Client: The target is the outer membrane lipoprotein carrier protein LolA from Gammaproteobacteria, which ferries lipoproteins across the periplasm, and its sequence here is: MAALSLALLAMSLAKPAPCGQFEQQKMLPGLSKPLVSPGRYGLRDGALVWHSLSPFESTLIIKGSGLYQQLPGQEPVQLASADNPLVASLASLLPAVIQGDQAALETHFVVSQEAAGLRLVPKDALLKAALEAIDVEGQPPALIRMLEPQGGQTLIQLTPGTCQ
The binder is a nanobody, numbered sequentially along its chain, and it starts as: EVQLVESGGGTVQPGGSLRLSCEVSGTTLYEIQMGWDRQAPGKQRELVATIDTDGIIRYADSVKGRFAISRDKDKNTVYLEMNNLKPEDTAVYYCDVILYDEEGGTVHESWGQGTQVTVSS

The two are predicted to dock like this:
Amino acid sequence: MAALSLALLAMSLAKPAPCGQFEQQKMLPGLSKPLVSPGRYGLRDGALVWHSLSPFESTLIIKGSGLYQQLPGQEPVQLASADNPLVASLASLLPAVIQGDQAALETHFVVSQEAAGLRLVPKDALLKAALEAIDVEGQPPALIRMLEPQGGQTLIQLTPGTCQ
Amino acid sequence: EVQLVESGGGTVQPGGSLRLSCEVSGTTLYEIQMGWDRQAPGKQRELVATIDTDGIIRYADSVKGRFAISRDKDKNTVYLEMNNLKPEDTAVYYCDVILYDEEGGTVHESWGQGTQVTVSS
Repeated sequence: MAALSLALLAMSLAKPAPCGQFEQQKMLPGLSKPLVSPGRYGLRDGALVWHSLSPFESTLIIKGSGLYQQLPGQEPVQLASADNPLVASLASLLPAVIQGDQAALETHFVVSQEAAGLRLVPKDALLKAALEAIDVEGQPPALIRMLEPQGGQTLIQLTPGTCQ
Repeated sequence: EVQLVESGGGTVQPGGSLRLSCEVSGTTLYEIQMGWDRQAPGKQRELVATIDTDGIIRYADSVKGRFAISRDKDKNTVYLEMNNLKPEDTAVYYCDVILYDEEGGTVHESWGQGTQVTVSS
């Protein structure tokens, strides 16, 4: 009985790795419509690899407290304290959202349950000036909406898949 | 200075077809997205189609399956093939480009002057 149950579990479950595709939509100053940035992501060996395909191909690597950028044909370069608070915020929370790590999220955010999912509100006063809230929808996460105090938004759609 | 020159508009009966062209010149900035907006009388300007540097295409729901966007990088030209045209497609169609200024790290959006498409029996 136990051996059969174990075999059925092993045979029936190829659990999705925390990998997939993303599509980011960001409204930038001077644009009438969102800039769409598609890509692929994967979480391996404690590092999130966030590979953007456009407008310029680049890879963000988030490992521990380190944030690195790799351009095609180049060695990874550590980004000293991210110059864009929104980018830094996204980099610090993406691994936690993708992993479903609520304790990691609660380090920097007040996490509340909403009708559509989770709402994250920054604890740090400096981040509050740039980021009103983050909404995470779906199980597993499928939509991340970052809200700015003056009405700006960044949407990230995640499509879970196999690691490639 | 960037120049966007649209052509190919006109009057057509319902069910007809038109092909719009937009040639982009006068810039050395990186063209990260090209596309088409339209504005019908009394309505807000709306997105019709976009194509980015990776060839990723987006359409408004109202035109999916009828319109096809493409580009020719050698001619720096974006096209919109419009098939099975309907009276509600009547509008001024604007070419749209999003440019990246690497030195400033900024993006800029430019539109053409527009070309009229009229669908009437």
Where does the one meet the other?

Consultant: Everything said here, about structures and outcomes alike, rests on computational prediction; nothing has been measured. The modelled site on the target is a greasy patch with one strong charge in it. Strand residues L35, V36 and P38 lie beside two loop stretches, one running from L28 through L31, S32 and K33 to P34, the other made of S54, P55 and F56.

Client: And what does the starting binder put against that patch?

Consultant: In CDR1, binder Y30 packs against target F56, and I32 against L35, P55 and F56. In CDR2, D52 hydrogen-bonds to S54, I56 packs on P38, and R58 pairs with E23 while lying on V36. In CDR3, I98 and V107 pack on L31, Y100 packs on F56, and D96 and E109 form salt bridges with K33. E109 also hydrogen-bonds to S32, both side chain and backbone. From the framework, D37 pairs with K33, L47 packs on K33, and W111 packs on S32.

Client: Take the D54G, H108F mutant, with one substitution in CDR2 and one in CDR3. Should I expect it to leave binding to the target intact, or change it?

Consultant: Change it, for the better, according to the prediction. Both substitutions carry forward into the running best. The contacts don't explain the gain: D54 only grazes target L53 and S54, and G54 grazes S54 and P55 just as lightly. H108 and F108 both brush L31, and I32 even loses its packing on P55. Neither substitution can be credited alone.

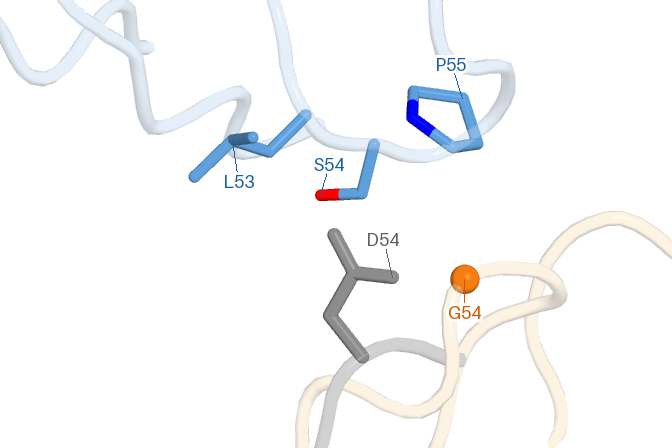
D54G in close-up, with the old side chain in gray, the new one in orange and target residues L53, S54 and P55 in blue. In every panel, a dashed line is a polar contact in that particular model; the discussion ignores those that don't recur across predictions.

Client: Next, E109R, near the end of CDR3. I'd be thankful to know whether this mutant loses or gains affinity relative to the running best.

Consultant: It loses affinity, and by a large margin, in the prediction. The running best is unchanged. E109 hydrogen-bonds to the side chain and backbone of target S32, packs on S32, and forms a salt bridge with K33. With R109 the model gives no trustworthy placement, so no replacement contacts can be read. A likely reason is charge: arginine is positive, and so is K33.

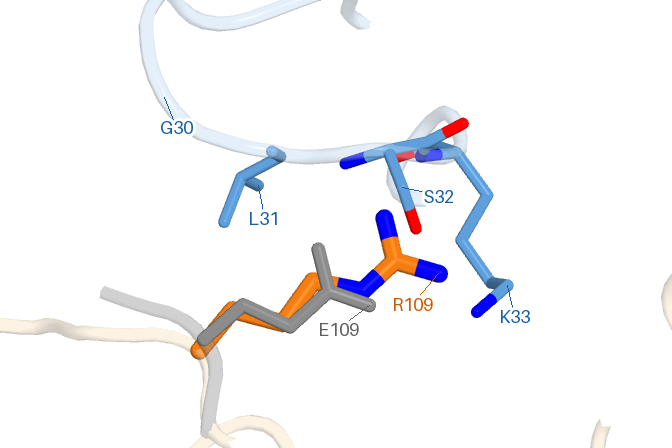
E109R, with the variant laid onto the earlier design's pose, near target residues G30, L31, S32 and K33.

Client: I98D is also in CDR3. Does this mutant hold on to the target more tightly?

Consultant: Seemingly not; its predicted grip loosens greatly, and I98 stays. In the running best, I98 packs on target L31 and L35. The placement of D98 is too uncertain to describe. Aspartate's charge probably suits two leucines poorly, where isoleucine offers them a greasy surface.

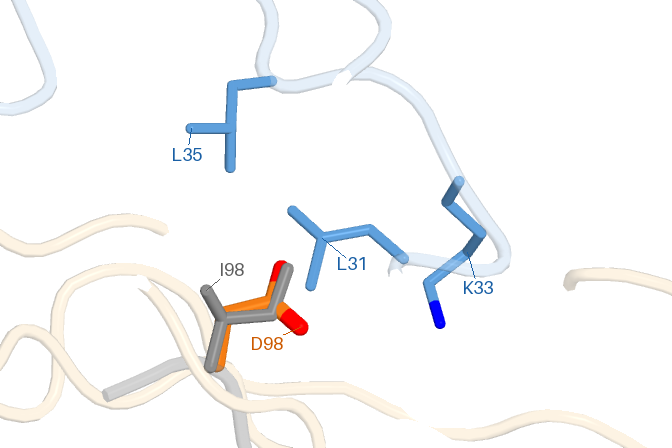
I98D in close-up, with target residues L31, K33 and L35.

Client: What about F108Y, at a CDR3 position already changed once? Would the mutant bind the target better or worse than the running best?

Consultant: Neither; the prediction puts them about level, and F108 is kept. Both F108 and Y108 make only slight contact with target L31. Tyrosine is phenylalanine with a hydroxyl added, and with so little contact here, that addition presumably has little to act on.

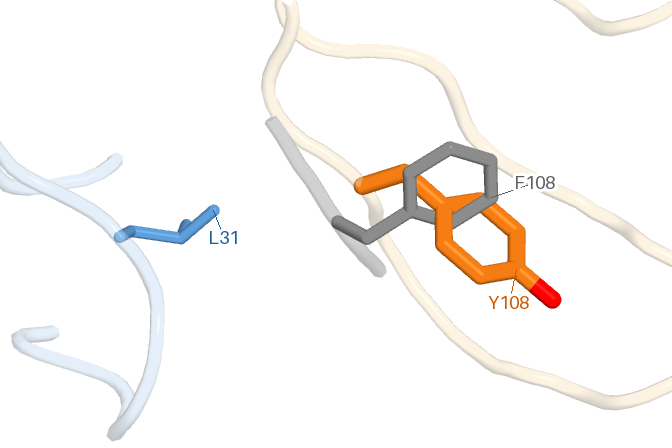
F108Y in close-up, with target residue L31.

Client: In CDR2, should I expect I56G to leave binding intact, or change it?

Consultant: Change it, for the worse, in the prediction, so I56 remains. I56 packs on target P38, while G56 has no steady contact with the target. Glycine has no side chain to cover the proline, which plausibly accounts for the loss.

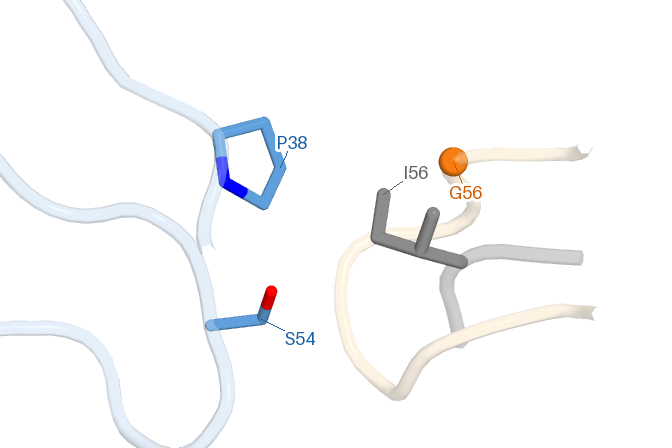
I56G in close-up, with target residues P38 and S54.

Client: Now L29S in CDR1 together with E103A in CDR3. Does this mutant lose or gain affinity relative to the running best?

Consultant: Neither gain nor loss is predicted, and the running best stands. None of the four side chains, old or new, touches the target steadily. Nearby contacts do shift: I32 trades L35 for P55, D52 gains packing on P55, and T53 gains packing on F56. Those gains come with no predicted benefit, and since the two substitutions came together, small opposing effects can't be excluded.

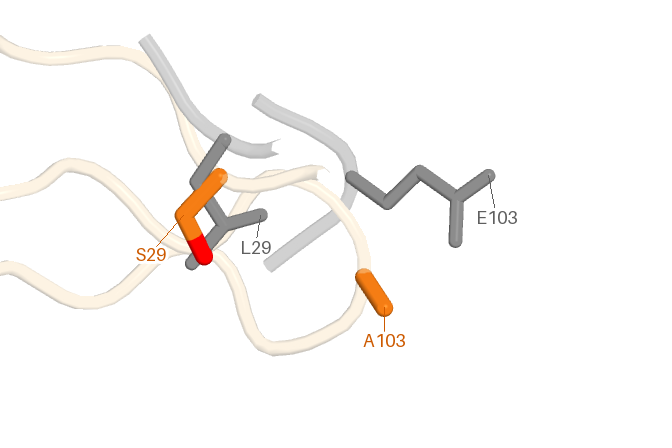
L29S and E103A in close-up, with no target residue close enough to be drawn.

Client: I98L and E109G, both in CDR3: does this mutant hold on to the target more tightly?

Consultant: Seemingly not; a much weaker grip is predicted, and neither substitution is kept. I98 had packed on target L31 and L35, and E109 had bonded to S32 and K33. Neither L98 nor G109 is placed reliably. Glycine can't supply the negative charge that faces K33, which may be much of the trouble. I98L is greasy for greasy, and this pairing can't show whether it does harm.

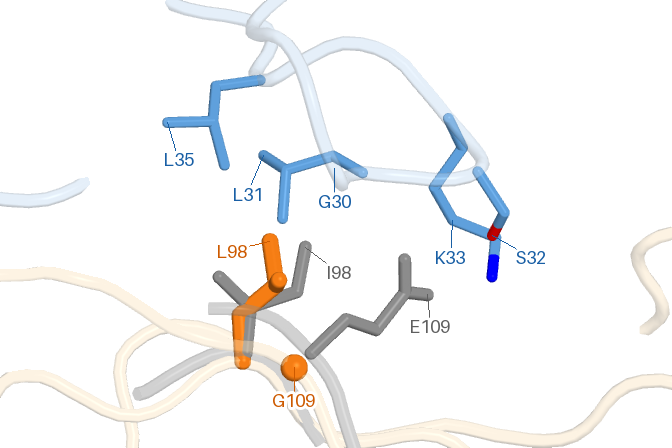
E109G and I98L, with the variant laid onto the earlier design's pose, near target residues G30, L31, S32, K33 and L35.

Client: In CDR2, G54F comes with R58E. Would that mutant bind better or worse than the running best?

Consultant: Far worse than the running best, in the prediction, so G54 and R58 stay. G54 barely meets target S54 and P55, whereas F54 packs on L53. R58 packs on V36, but E58 finds no steady contact. I32 also exchanges L35 for P55. Reversing the charge at 58 may hurt, since glutamate is short and negative where arginine is long and positive, but the bulky F54 could equally be at fault.

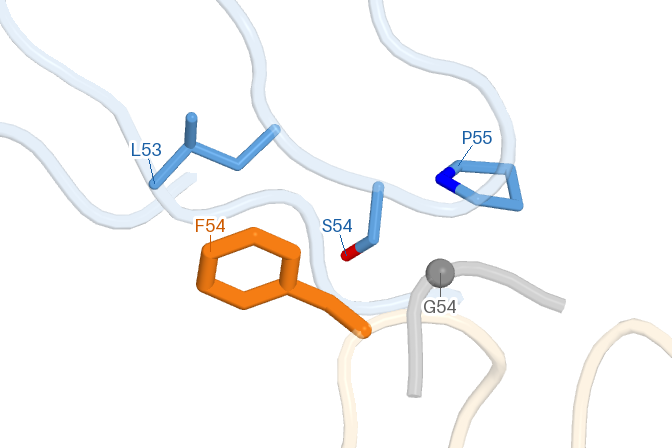
G54F in close-up, with target residues L53, S54 and P55.

Client: E109S puts a small polar residue at that CDR3 position. Should I expect binding to stay intact, or change?

Consultant: Change, for the worse and by a large margin, as predicted; E109 is retained. It gives up a residue that bonds to target S32 and pairs with K33, and S109 has no dependable position in the model. Serine can hydrogen-bond, but it is short and uncharged, so it can't form the salt bridge. That fits the poor predictions for arginine and for the glycine pairing.

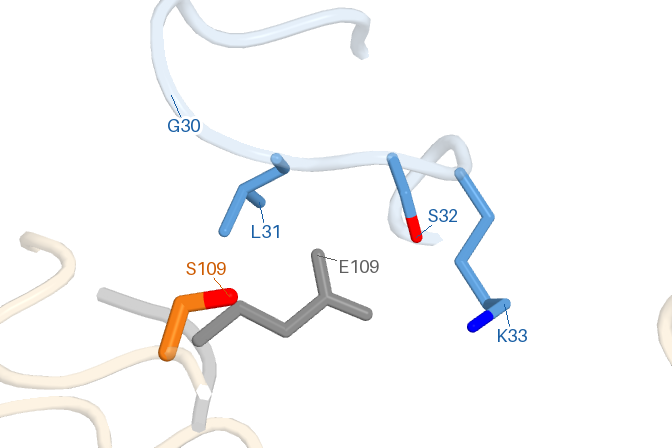
E109S, with the variant laid onto the earlier design's pose, near target residues G30, L31, S32 and K33.

Client: And D52T, in CDR2: does it lose or gain affinity relative to the running best?

Consultant: It loses affinity in the prediction, and D52 is kept. D52 hydrogen-bonds to target S54; T52 merely grazes S54 and V36. I32 shifts from L35 and F56 to P55, and W111 lets go of S32. R58 gains a salt bridge with E23, but that doesn't rescue the mutant. Threonine is shorter and has no charge, so it is probably a weaker partner for this polar spot.

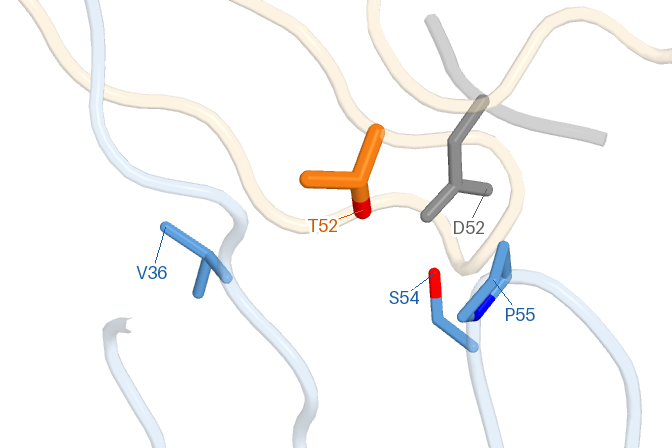
D52T in close-up, with target residues V36, S54 and P55.

Client: I56L keeps CDR2 position 56 greasy. Does the mutant hold on to the target more tightly?

Consultant: Seemingly yes, by prediction, and I56L joins the running best. I56 packs on target P38 alone, while L56 packs on both V36 and P38. D52 also gains packing on P55. Leucine is the same size as isoleucine but branches differently, which may let it cover both residues.

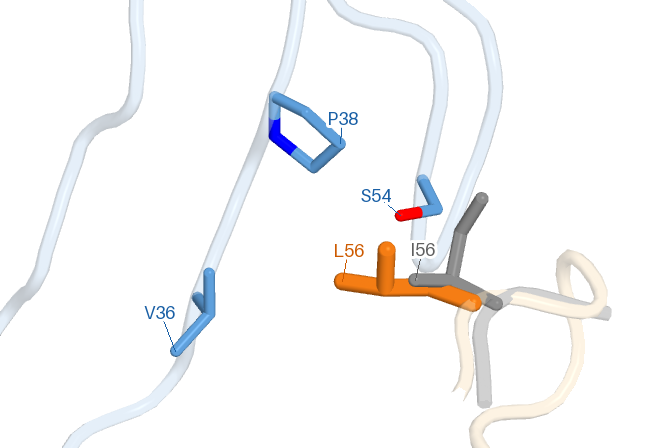
I56L in close-up, with target residues V36, P38 and S54.

Client: With L56 in place, try Q33Y in CDR1 alongside D52T. Better or worse than the running best?

Consultant: Far worse, in the prediction, so Q33 and D52 stay. Q33 only skims target K33, while Y33 packs on L35 and hydrogen-bonds to the backbone of V36. T52 keeps a hydrogen bond to S54 but loses D52's packing on P55. R58 gives up V36 for a salt bridge with E23. So several attractive new contacts fail to help. D52T was already predicted to hurt alone, so it may contribute here, but how much Q33Y adds is unresolved.

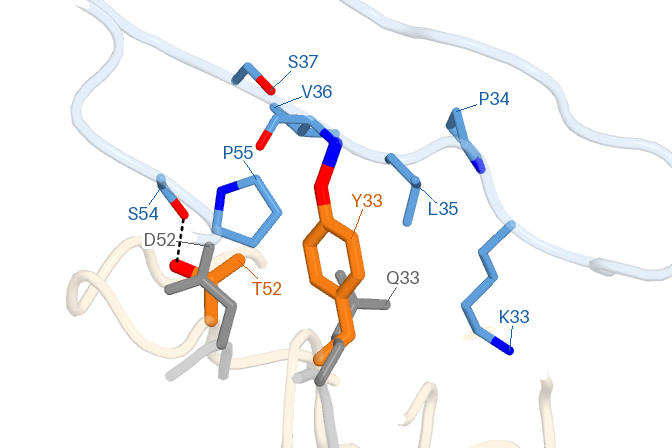
D52T and Q33Y in close-up, with target residues K33, P34, L35, V36, S37, S54 and P55.

Client: I32M in CDR1 with E109L in CDR3: should I expect binding to stay intact, or change?

Consultant: Change, for the worse and strongly so, in the prediction. Both original residues remain. I32 had packed on target F56, and E109 had held S32 and K33; neither M32 nor L109 is placed with confidence. Leucine has no charge to offer K33, so E109L is a plausible culprit, given what E109R and E109S do alone. I32M can't be judged from this pair.

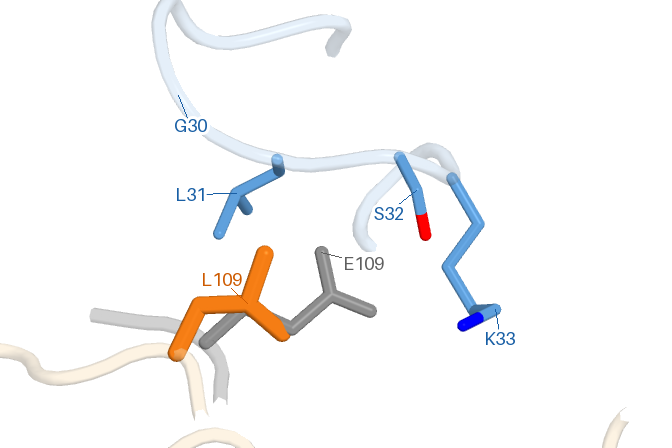
E109L, with the variant laid onto the earlier design's pose, near target residues G30, L31, S32 and K33.

Client: L56S in CDR2 arrives with F108H in CDR3, which restores the starting histidine. Does this mutant lose or gain affinity?

Consultant: It loses affinity in the prediction, and L56 and F108 are kept. L56 packs on target V36 and P38, but S56 only grazes P38 and S54. At 108, both side chains brush L31. Serine is small and polar, a poor match for a greasy surface, so L56S is the likelier cause, though the pair doesn't prove it.

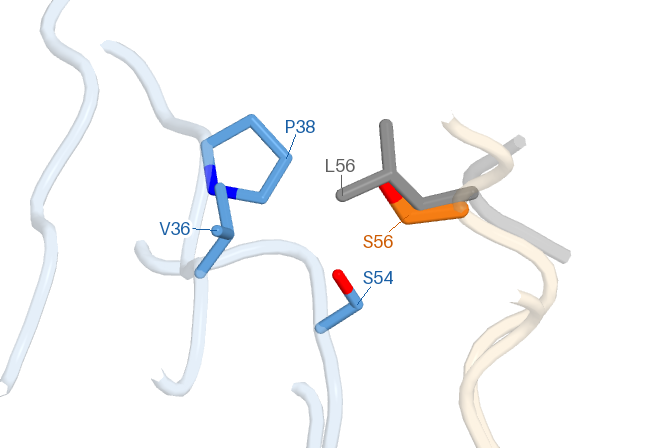
L56S in close-up, with target residues V36, P38 and S54.

Client: G54D restores another starting residue in CDR2, and V107T changes CDR3. Does this mutant hold on more tightly?

Consultant: Seemingly not; its grip is predicted to weaken greatly, and neither substitution is adopted. G54 shares a backbone-to-backbone hydrogen bond with target P55, while the D54 side chain bonds to the backbone of E57 instead. V107 packs on L31; T107 packs on L28. T53 also loses P55, and L56 loses V36. Threonine is more polar than valine and may suit the leucines less, but the blame can't be divided between the two changes.

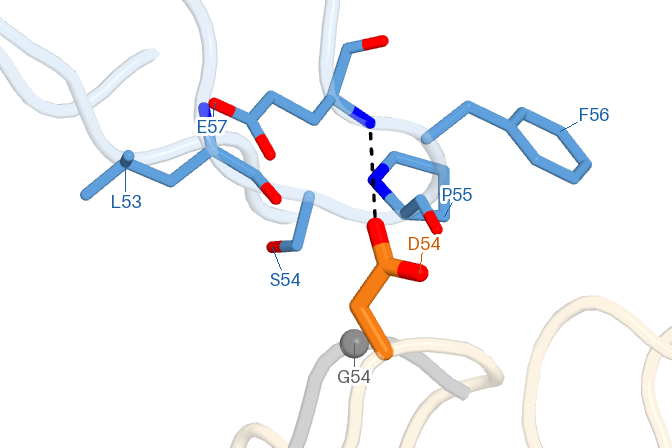
G54D in close-up, with target residues L53, S54, P55, F56 and E57.

Client: Consider E31I in CDR1 with T53S in CDR2. Would this mutant bind better or worse than the running best?

Consultant: Better than the running best, as predicted, and both substitutions carry forward. Neither E31 nor I31 touches the target steadily. T53 packs on target P55 and F56, whereas S53 hydrogen-bonds to the backbone of P55. That new bond may help, serine being small and polar, but E31I could contribute in a way the contacts don't show.

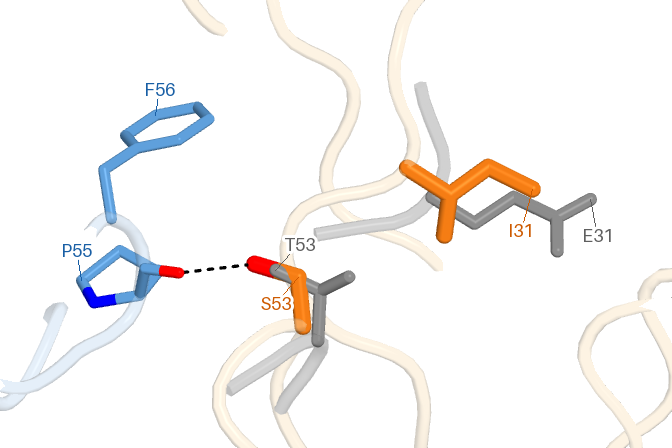
T53S and E31I in close-up, with target residues P55 and F56.

Client: Q33M returns to CDR1. Should I expect it to leave binding intact, or change it?

Consultant: Leave it intact, by prediction, so Q33 stays. Q33 lightly touches target K33, P34 and L35; M33 packs on K33, and T50 gains packing there too. Methionine swaps polarity for greasy surface, and the two may roughly balance at this spot.

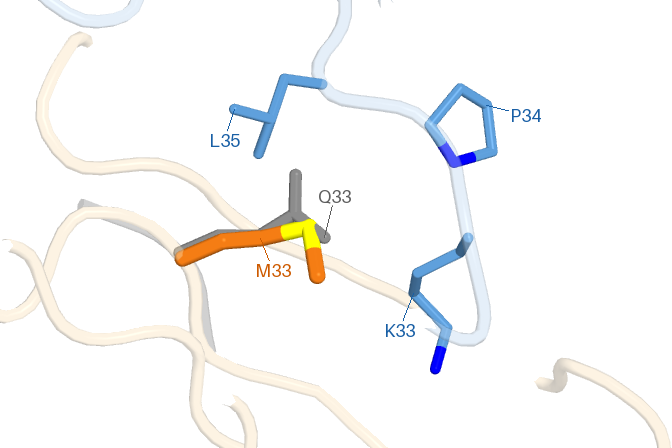
Q33M in close-up, with target residues K33, P34 and L35.

Client: And V107M, in CDR3: does it lose or gain affinity relative to the running best?

Consultant: Neither is predicted, and V107 is kept. V107 packs on target L31, while M107 reaches both L31 and L35. T50 gains packing on K33, and I32 trades L35 for P55. Methionine is longer but still greasy, so the character of the contact probably changes little.

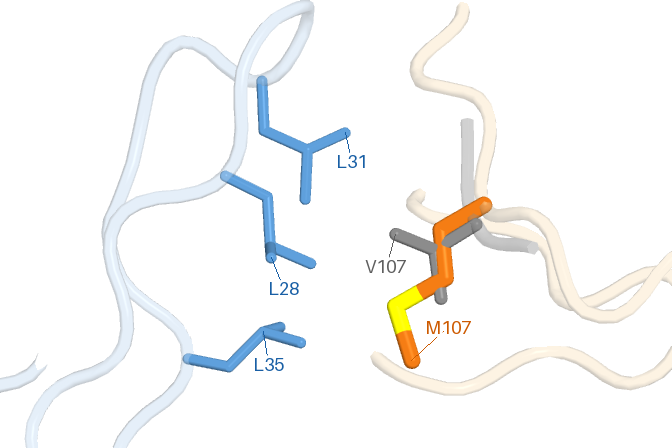
V107M in close-up, with target residues L28, L31 and L35.

Client: Which design stands as the overall best?

Consultant: The one carrying D54G, H108F, I56L, E31I and T53S. It is predicted to bind far better than the starting design, though confidence in its modelled interface is only moderate. Its sequence is: EVQLVESGGGTVQPGGSLRLSCEVSGTTLYIIQMGWDRQAPGKQRELVATIDSGGLIRYADSVKGRFAISRDKDKNTVYLEMNNLKPEDTAVYYCDVILYDEEGGTVFESWGQGTQVTVSS

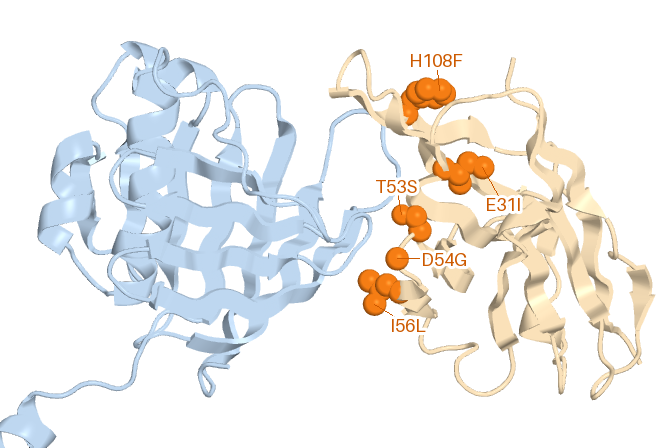
The whole final complex, with the target in pale blue, the binder in pale orange and the side chains that differ from the start as orange spheres.

Client: So what does this target want from a binder?

Consultant: The predictions favor a negative charge facing target K33, above all glutamate at binder position 109, which also bonds to S32. Arginine and serine there are each predicted to be far worse, and glycine and leucine fare just as badly in company. D37 and D96 also pair with K33, but neither was varied.

Client: And the greasy part of the patch?

Consultant: Position 56 wants a greasy side chain over V36 and P38, with leucine favored over isoleucine; glycine is predicted to be worse, as is serine in a paired change. Position 98 wants a greasy residue against L31 and L35, and certainly not aspartate; leucine there is unsettled. At 107, valine and methionine look equivalent, while threonine is in doubt because it came with G54D. I32, Y30 and Y100 cover F56, but the tyrosines were never varied and I32 was changed only alongside E109.

Client: What about the S54 and P55 loop?

Consultant: Keep aspartate at 52, since threonine is predicted to weaken binding even though it can still reach S54. Glycine at 54 and serine at 53 belong to the best design, but each arrived with a partner, so their own shares are unknown. Be wary of phenylalanine or aspartate at 54 and of glutamate at 58, though those warnings also come from paired changes.

Client: Where is there freedom?

Consultant: Position 108 tolerates phenylalanine or tyrosine, and 33 tolerates glutamine or methionine. The broader caution is that added contacts alone don't forecast a gain: Q33Y with D52T gains several and is still predicted to be far worse. The predictions favor keeping the charge at K33 and the greasy cover first, then adjusting the edges.